The target is an Apple domain-containing protein from Penicillium brevicompactum.

Target sequence: MPSIYASVFLATALALSGAQASSECYQSVHNSTMGFFSGAAFSFSYEVQTAADCLNWCGSLEKCQAWLYVGTECDLYRTAPLSVAEIPGFTLGACV

Starting nanobody, numbered sequentially like the target: EVQLVESGGGLVQAGGSLRLSCVASGITISRRAMAWYRQPPGNERDWVATIVSTSTFYADSVKGRFTVSRDNAKNTLYLQMNSLEPEDTATYYCWDFRNQIWGQGTLVTVSS

Predicted complex (target, then binder):
């Protein structure tokens, strides 16, 4: 079971559940994970080459709490996701 | 205003085919991450397929039978569904990840 998705979730989500509502949540990376948000991304780009670049862009912005990355598209959000789903191709940066 | 309008649903016998359309307005779908979801009667919405730029991804239950594509000139997302099974009966929705919006849905009923 390469890329065990549940272990990444368990390490970031359960250890941080309920106790961590910080601006650092964007650093919690979840592979093959898509997030559902209450509103639209406040910024986006099609020209972001890696998930790490998407994370760093979010980190450079005070209002960015979460990000979604797929292909070269990086979408930035002001809030944590309401829920998540396991979907190939997506990388999510958020507390879940 | 951003709107997604699905069409092409209907009643089809098992083994048959349908093509669903999702016409977008207020956004340009070119290169954009878009998805198809479905909601079987009495169940939660399930992911079906995603298209981003030129890459496509599929749920295991539909791989080899369904194909997502888009026509940028018509600003339309498609879902080609082949070898339909009764388990494919659902309302099908298109989804815009960036704006976090759904279309109204189109019903597909697959009879045995």
């Amino acid at each position: 079971m390469p890329s065990i998705y549940a272990s990444v979730f368990l390490a970031t989500a359960l250890a941080l559940s309920g106790a961590q509502a910080s601006s650092e949540c964007y650093q919690s990376v979840h592979n093959s994970t898509m997030g559902f948000f209450s509103g639209a991304a406040f910024s986006f780009s099609y020209e972001v080459q890696t998930a790490a670049d998407c994370l760093n862009w979010c980190g450079s912005l005070e209002k960015c709490q979460a990000w979604l990355y797929v292909g070269t598209e990086c979408d930035l959000y002001r809030t944590a996701p309401l829920s998540v789903a396991e979907i190939p191709g997506f990388t999510l940066g958020a507390c879940v | 205003e951003v709107q997604l309008v699905e069409s092409g649903g209907g009643l089809v016998q098992a083994g048959g085919s349908l093509r669903l359309s999702c016409v977008a307005s207020g956004i340009t779908i070119s290169r954009r991450a878009m998805a198809w979801y479905r909601q079987p009667p009495g169940n939660e919405r399930d992911w079906v397929a995603t298209i981003v730029s030129t890459s496509t991804f599929y749920a295991d239950s539909v791989k080899g039978r369904f194909t997502v594509s888009r026509d940028n000139a018509k600003n339309t997302l498609y879902l080609q569904m082949n070898s339909l099974e009764p388990e494919d009966t659902a309302t099908y929705y298109c989804w815009d990840f960036r704006n976090q919006i759904w279309g109204q849905g189109t019903l597909v009923t697959v009879s045995s």

All structures and binding outcomes here are computed predictions, not assay results.

## Step 1: A33V and F57N

Problem: The starting nanobody is the baseline. Its Ala33 backbone hydrogen-bonds to target Glu73, and Phe57 rests on target Pro88 and Gly89. What do A33V and F57N do?

Solution: Predicted binding is weaker. No reliable pose emerges, though losing an aromatic ring against proline may contribute.

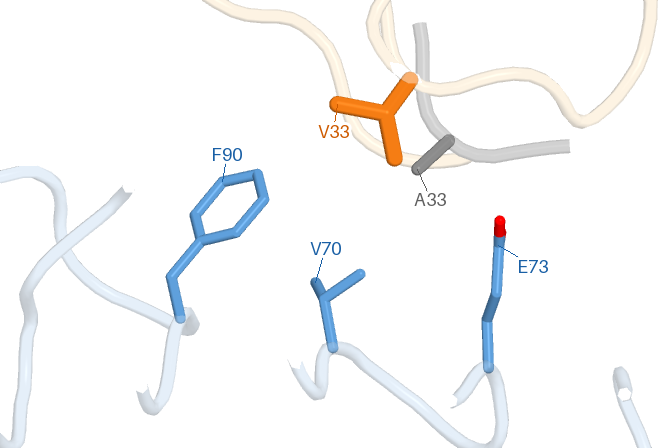
A33V near target Val70, Glu73 and Phe90, with the old side chain gray, the new orange and the target blue. Only one of the repeated predictions is pictured each time, with dashes for its possible hydrogen bonds; the text goes by what most predictions agree on, which may be fewer bonds.

## Step 2: F57Y and R98L

Problem: Binder Arg98 forms salt bridges with target Glu73 and Asp75, hydrogen-bonds to Ala41 and Tyr46, and lies against Phe44. How does R98L fare alongside F57Y?

Solution: The pair is predicted to be deleterious. Its placement is uncertain, but leucine cannot form salt bridges.

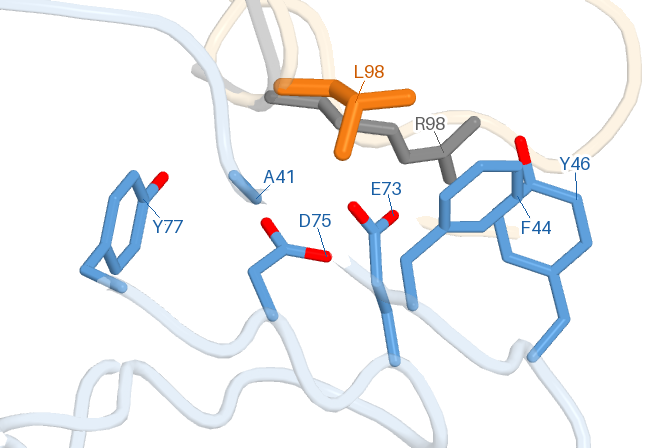
R98L near target Tyr46, Glu73 and Asp75.

## Step 3: N99S

Problem: Binder Asn99 touches target Ala40. What happens with N99S alone?

Solution: Predicted binding is reduced. Without a dependable pose, the cause is unclear.

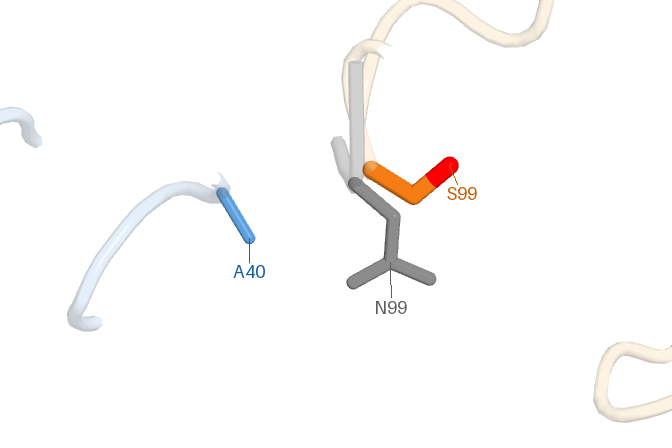
N99S beside target Ala40.

## Step 4: R32M and R98F

Problem: Binder Arg32 only grazes target Tyr46 and Glu73, while Arg98 engages both closely. What follows from R32M and R98F?

Solution: The variant is far inferior by the score. Its geometry is unresolved, but removing two positive charges near target acids is plausibly costly.

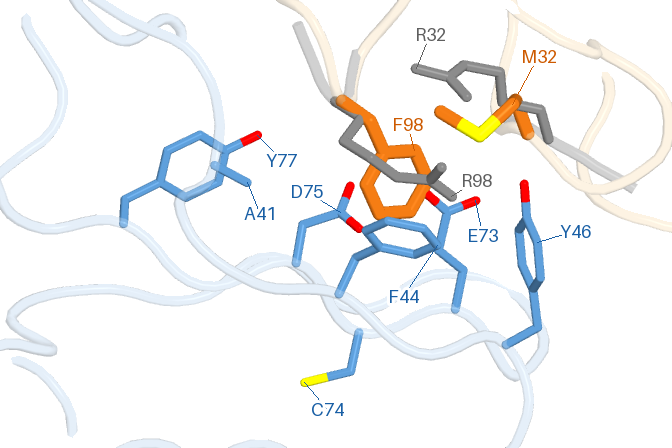
R98F and R32M, overlaid on the baseline pose, near target Tyr46, Glu73 and Asp75.

## Step 5: V52I

Problem: Binder Val52, in CDR2, packs against target Val70. How does the slightly larger side chain of V52I fare?

Solution: Predicted binding is much weaker, and no convincing pose appears. The spot may suit this hydrophobic extension poorly.

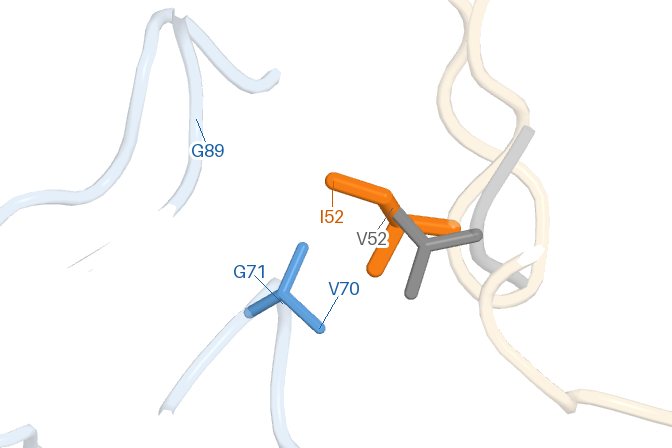
V52I near target Val70, Gly71 and Gly89.

## Step 6: F57A and N99H

Problem: Binder Phe57 covers target Pro88 and Gly89, and Asn99 meets Ala40. What do F57A and N99H do?

Solution: They are expected to reduce affinity sharply. The pose is uncertain, and either the lost ring or the new histidine could be responsible.

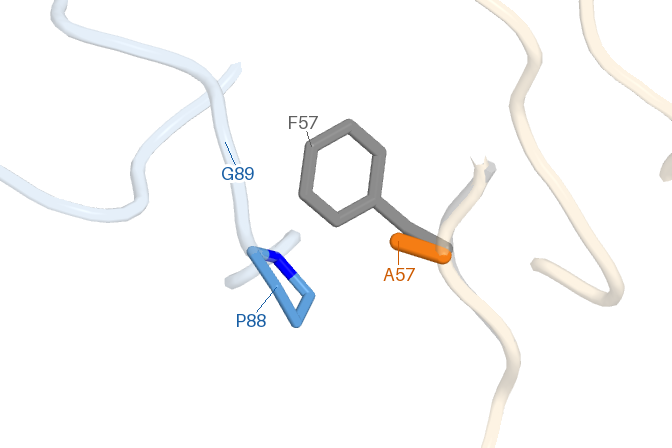
F57A, overlaid on the baseline pose, near target Pro88 and Gly89.

## Step 7: A33S and Q100Y

Problem: Binder Gln100 nestles against target Phe36, Phe37, Gly39 and Tyr77, hydrogen-bonding to Tyr77 and the Phe37 backbone. How does Q100Y fare with A33S, beside target Glu73?

Solution: Predicted binding is greatly reduced. No pose is trustworthy, but tyrosine probably cannot reproduce the amide's bonds.

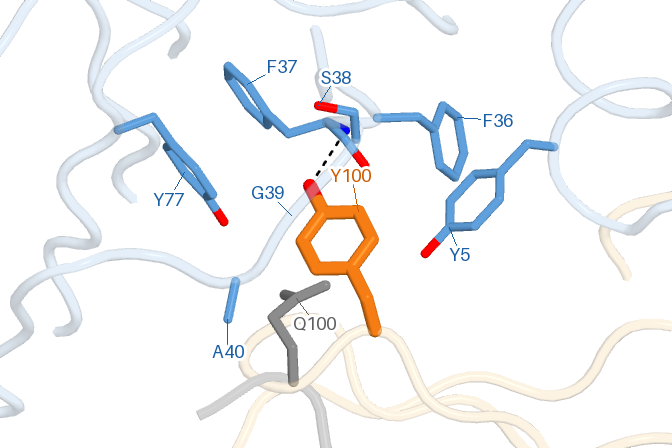
Q100Y near target Phe36, Phe37 and Tyr77.

## Step 8: V52H and N99L

Problem: Binder Val52 and Asn99 contact target Val70 and Ala40, respectively. What comes of V52H and N99L?

Solution: Predicted binding is essentially unchanged, so the baseline stays. His52 keeps target Val70, reaches Gly71 and hydrogen-bonds to Glu73. However, binder Ala33 loses its bond to that glutamate and Leu99 makes little contact, so gains and losses may cancel.

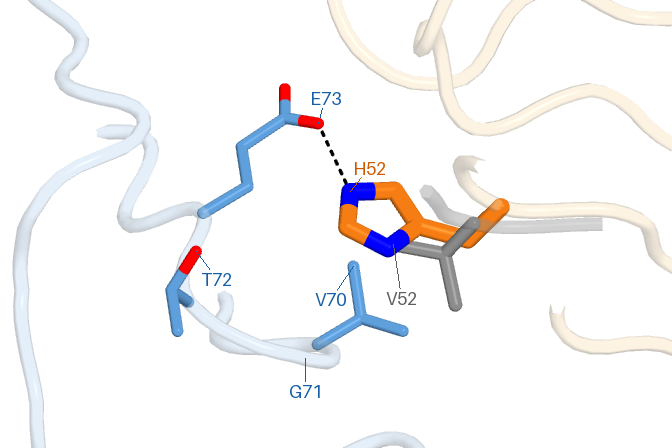
V52H near target Val70, Gly71 and Glu73.

## Step 9: R31M and R98E

Problem: Binder Arg31, in CDR1, lies on target Tyr46 and pairs with Glu47, while Arg98 pairs with Glu73 and Asp75. What do R31M and R98E do?

Solution: They are predicted to be strongly deleterious. The pose is unsettled, but a glutamate facing two acids would likely be repelled.

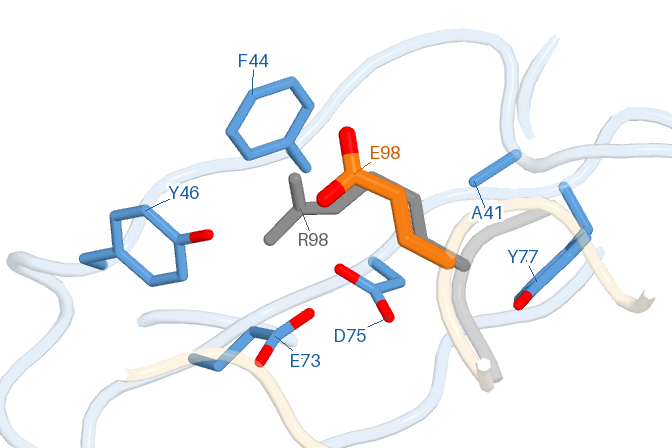
R98E, overlaid on the baseline pose, near target Glu73 and Asp75.

## Step 10: F97W and R98L

Problem: Binder Phe97, in CDR3, contacts target Met34 and Phe90, and its backbone bonds to Tyr77. How does F97W fare with R98L, which replaces the salt-bridging neighbor?

Solution: The design is inferior by the score and lacks a reliable pose. Any effect of tryptophan is inseparable from losing the arginine.

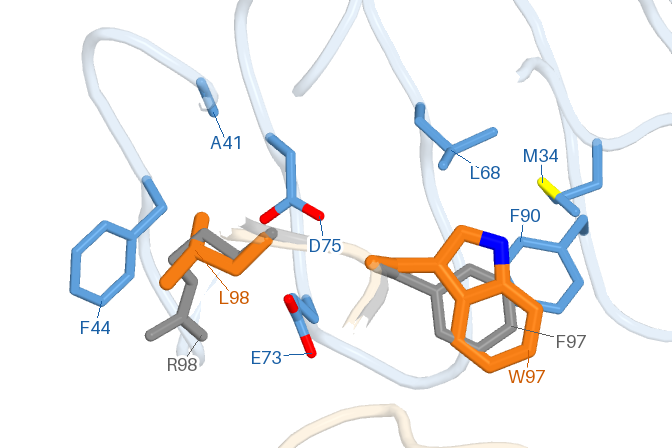
R98L and F97W near target Met34, Glu73, Asp75 and Phe90.

## Step 11: V52T and T54R

Problem: Binder Val52 sits on target Val70, whereas Thr54 has no consistent contact. What do V52T and T54R bring?

Solution: Predicted binding is much stronger, and this becomes the baseline. Thr52 keeps target Val70, and Arg54 reaches Thr72. Binder Ser53 gains two hydrogen bonds to that threonine, and Arg32 settles against target Tyr46. CDR2 seems better seated, though neither mutation is isolated.

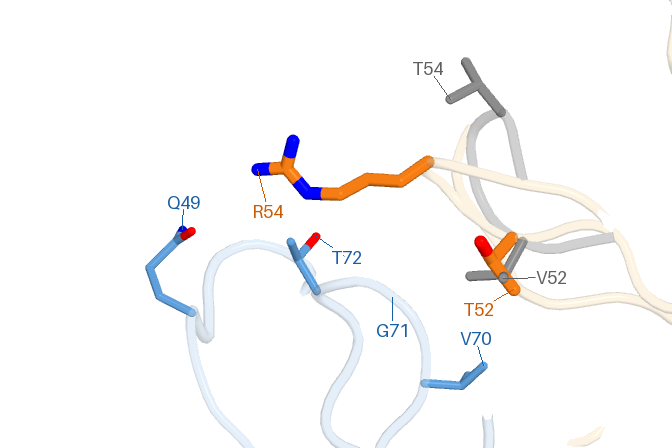
V52T and T54R near target Val70, Gly71 and Thr72.

## Step 12: T52V and S55R

Problem: Binder Thr52 touches target Val70, and Ser55 has no lasting contact. What happens with T52V and S55R?

Solution: Predicted binding is far weaker. Val52 retains target Val70 and Arg55 brushes Gly71, but the new contacts of binder Ser53 and Arg32 vanish. This suggests that Thr52 helps seat the loop, although Arg55 could be disruptive.

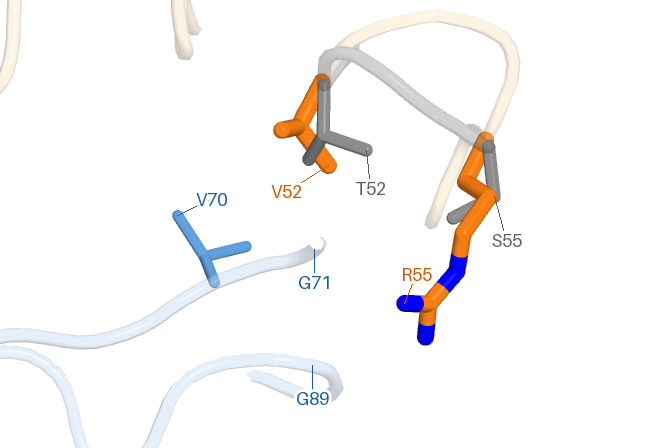
T52V and S55R near target Val70 and Gly71.

## Step 13: N99S

Problem: Binder Asn99 still meets target Ala40. How does N99S fare on this baseline?

Solution: It is again predicted to be deleterious. Ser99 scarcely reaches target Ala40, so it may be too short. Binder Trp95 gains target Met34, but Arg32 loses its packing and Ser53 one hydrogen bond.

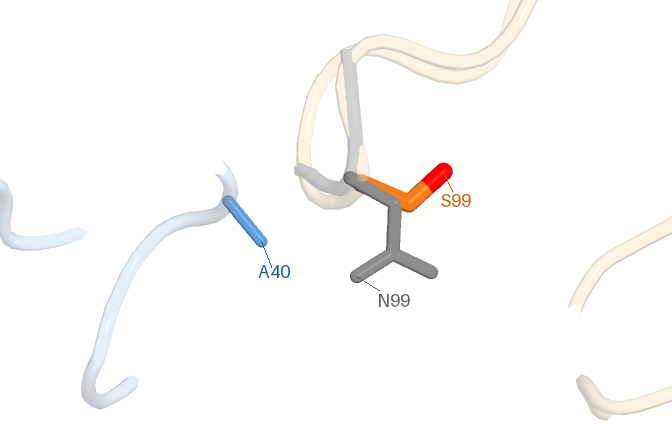
N99S beside target Ala40.

## Step 14: F57Y and W95V

Problem: Binder Phe57 lies on target Pro88 and Gly89, and Trp95 on Phe36. What do F57Y and W95V do?

Solution: Predicted binding is reduced. Tyr57 preserves both contacts, but Val95 no longer reaches the target, making lost aromatic packing the likelier cause. Binder Arg54 also leaves target Thr72.

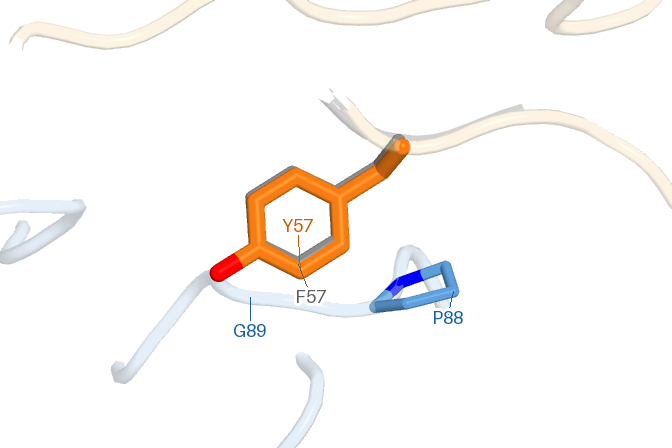
F57Y near target Pro88 and Gly89.

## Step 15: R31F and R98S

Problem: Binder Arg31 and Arg98 pair with target Glu47, Glu73 and Asp75. What follows from R31F and R98S?

Solution: The variant is far inferior by the score. Phe31 keeps target Tyr46, and Ser98 keeps Phe44 and the Ala41 backbone bond. All three salt bridges disappear, probably outweighing new hydrogen bonds elsewhere.

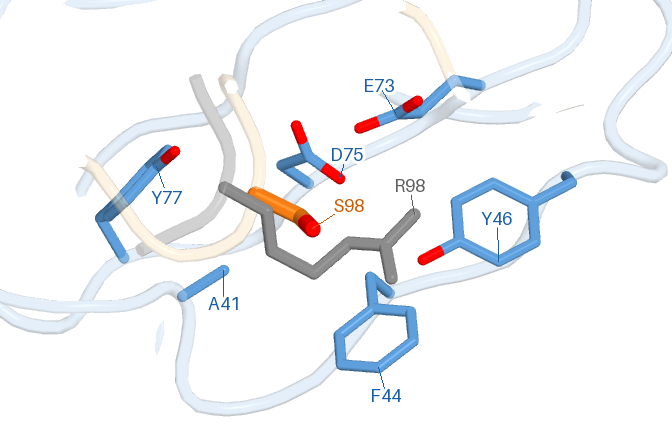
R98S near target Ala41, Phe44, Glu73 and Asp75.

## Step 16: R54V and F57Y

Problem: Binder Arg54 leans on target Thr72, and Phe57 on Pro88 and Gly89. How do R54V and F57Y fare?

Solution: They are expected to enhance affinity, and both join the baseline. Val54 meets target Gly71, and Tyr57 keeps the ring's contacts. Binder Arg32 loses its packing and Ser53 one bond, so contacts do not readily explain the gain. Position 54 evidently needs no charge.

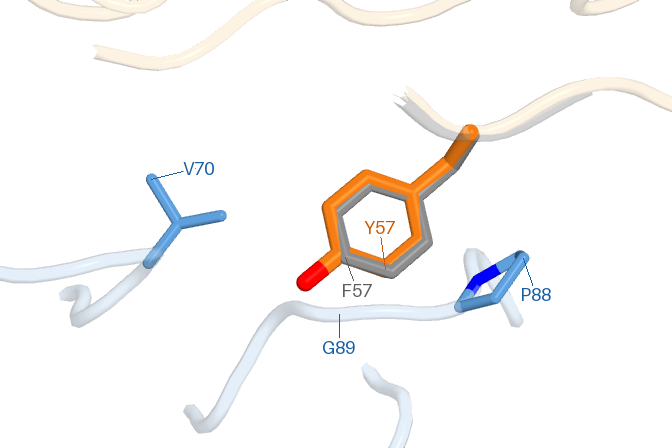
F57Y near target Val70, Pro88 and Gly89.

## Step 17: R31H and R98I

Problem: Binder Arg31 and Arg98 still engage the target's acids and Tyr46. What do R31H and R98I do?

Solution: Predicted binding is much weaker. Both new residues touch target Tyr46, and Ile98 also contacts Phe44 and Glu73, but the salt bridges are gone. Packing apparently cannot replace charge here.

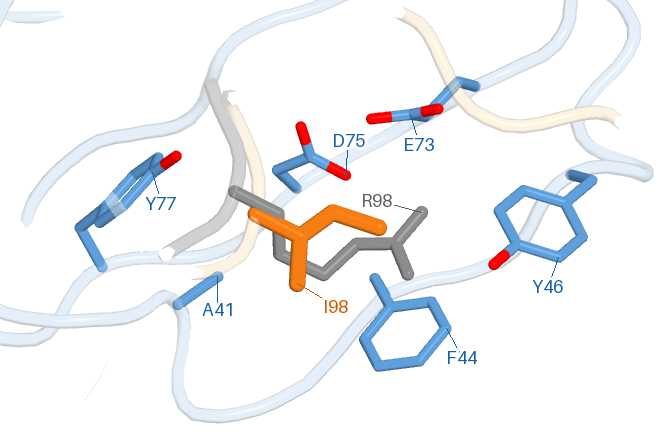
R98I near target Phe44, Tyr46, Glu73 and Asp75.

## Step 18: F97V

Problem: Binder Phe97 contacts target Met34 and Phe90 and bonds through its backbone to Tyr77. What does F97V do?

Solution: Predicted binding is improved, and the mutation is kept. Val97 preserves all three contacts. Binder Tyr37, Thr52 and Val54 gain target Ile87, Gly71 and Thr72, respectively, while Tyr57 leaves Pro88 and Arg98 loses its Tyr46 packing and Asp75 salt bridge. The smaller side chain may let the surfaces settle more snugly.

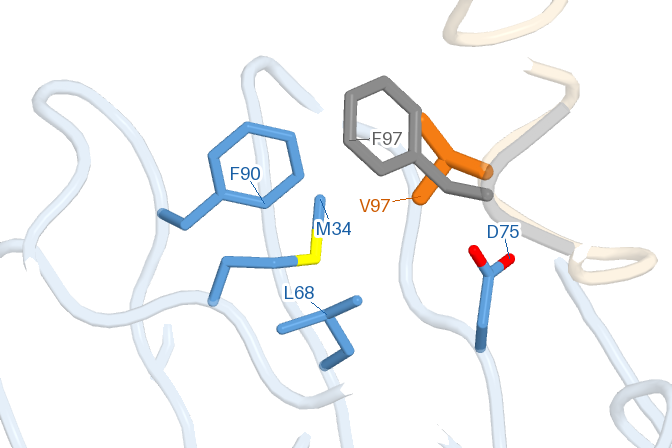
F97V near target Met34, Leu68, Asp75 and Phe90.

## What the target wants

The best design carries V52T, T54V, F57Y and F97V. It is far superior to the start by the score, with a confidently predicted interface.

Final sequence: EVQLVESGGGLVQAGGSLRLSCVASGITISRRAMAWYRQPPGNERDWVATITSVSTYYADSVKGRFTVSRDNAKNTLYLQMNSLEPEDTATYYCWDVRNQIWGQGTLVTVSS

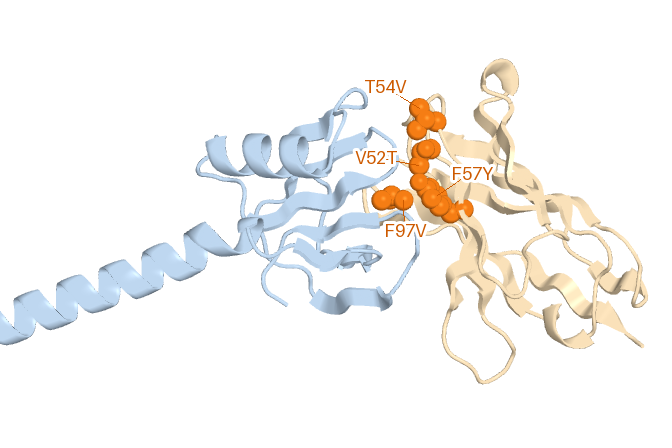
The final complex, with the target pale blue, the binder pale orange and the changed side chains as orange spheres.

The predictions favor binder Arg98 facing target Glu73 and Asp75, and Arg31 facing Glu47. Every variant replacing Arg98 is inferior, although each carries a second mutation, and Arg31 is only ever replaced alongside it.

In CDR2, they favor compact Thr52, Ser53 and Val54 along target Val70 to Thr72, with an aromatic residue at binder position 57 near target Gly89. In CDR3, they favor Trp95 on target Phe36, valine over phenylalanine at 97 against Met34 and Phe90, Asn99 beside Ala40, and Gln100 bonding to the Phe37 backbone. Framework Tyr37, Trp47 and Thr50 supply further packing but are never varied.

The clearest things to avoid, by these predictions, are isoleucine at binder position 52, serine at 99, and loss of positive charge opposite the target's acidic patch.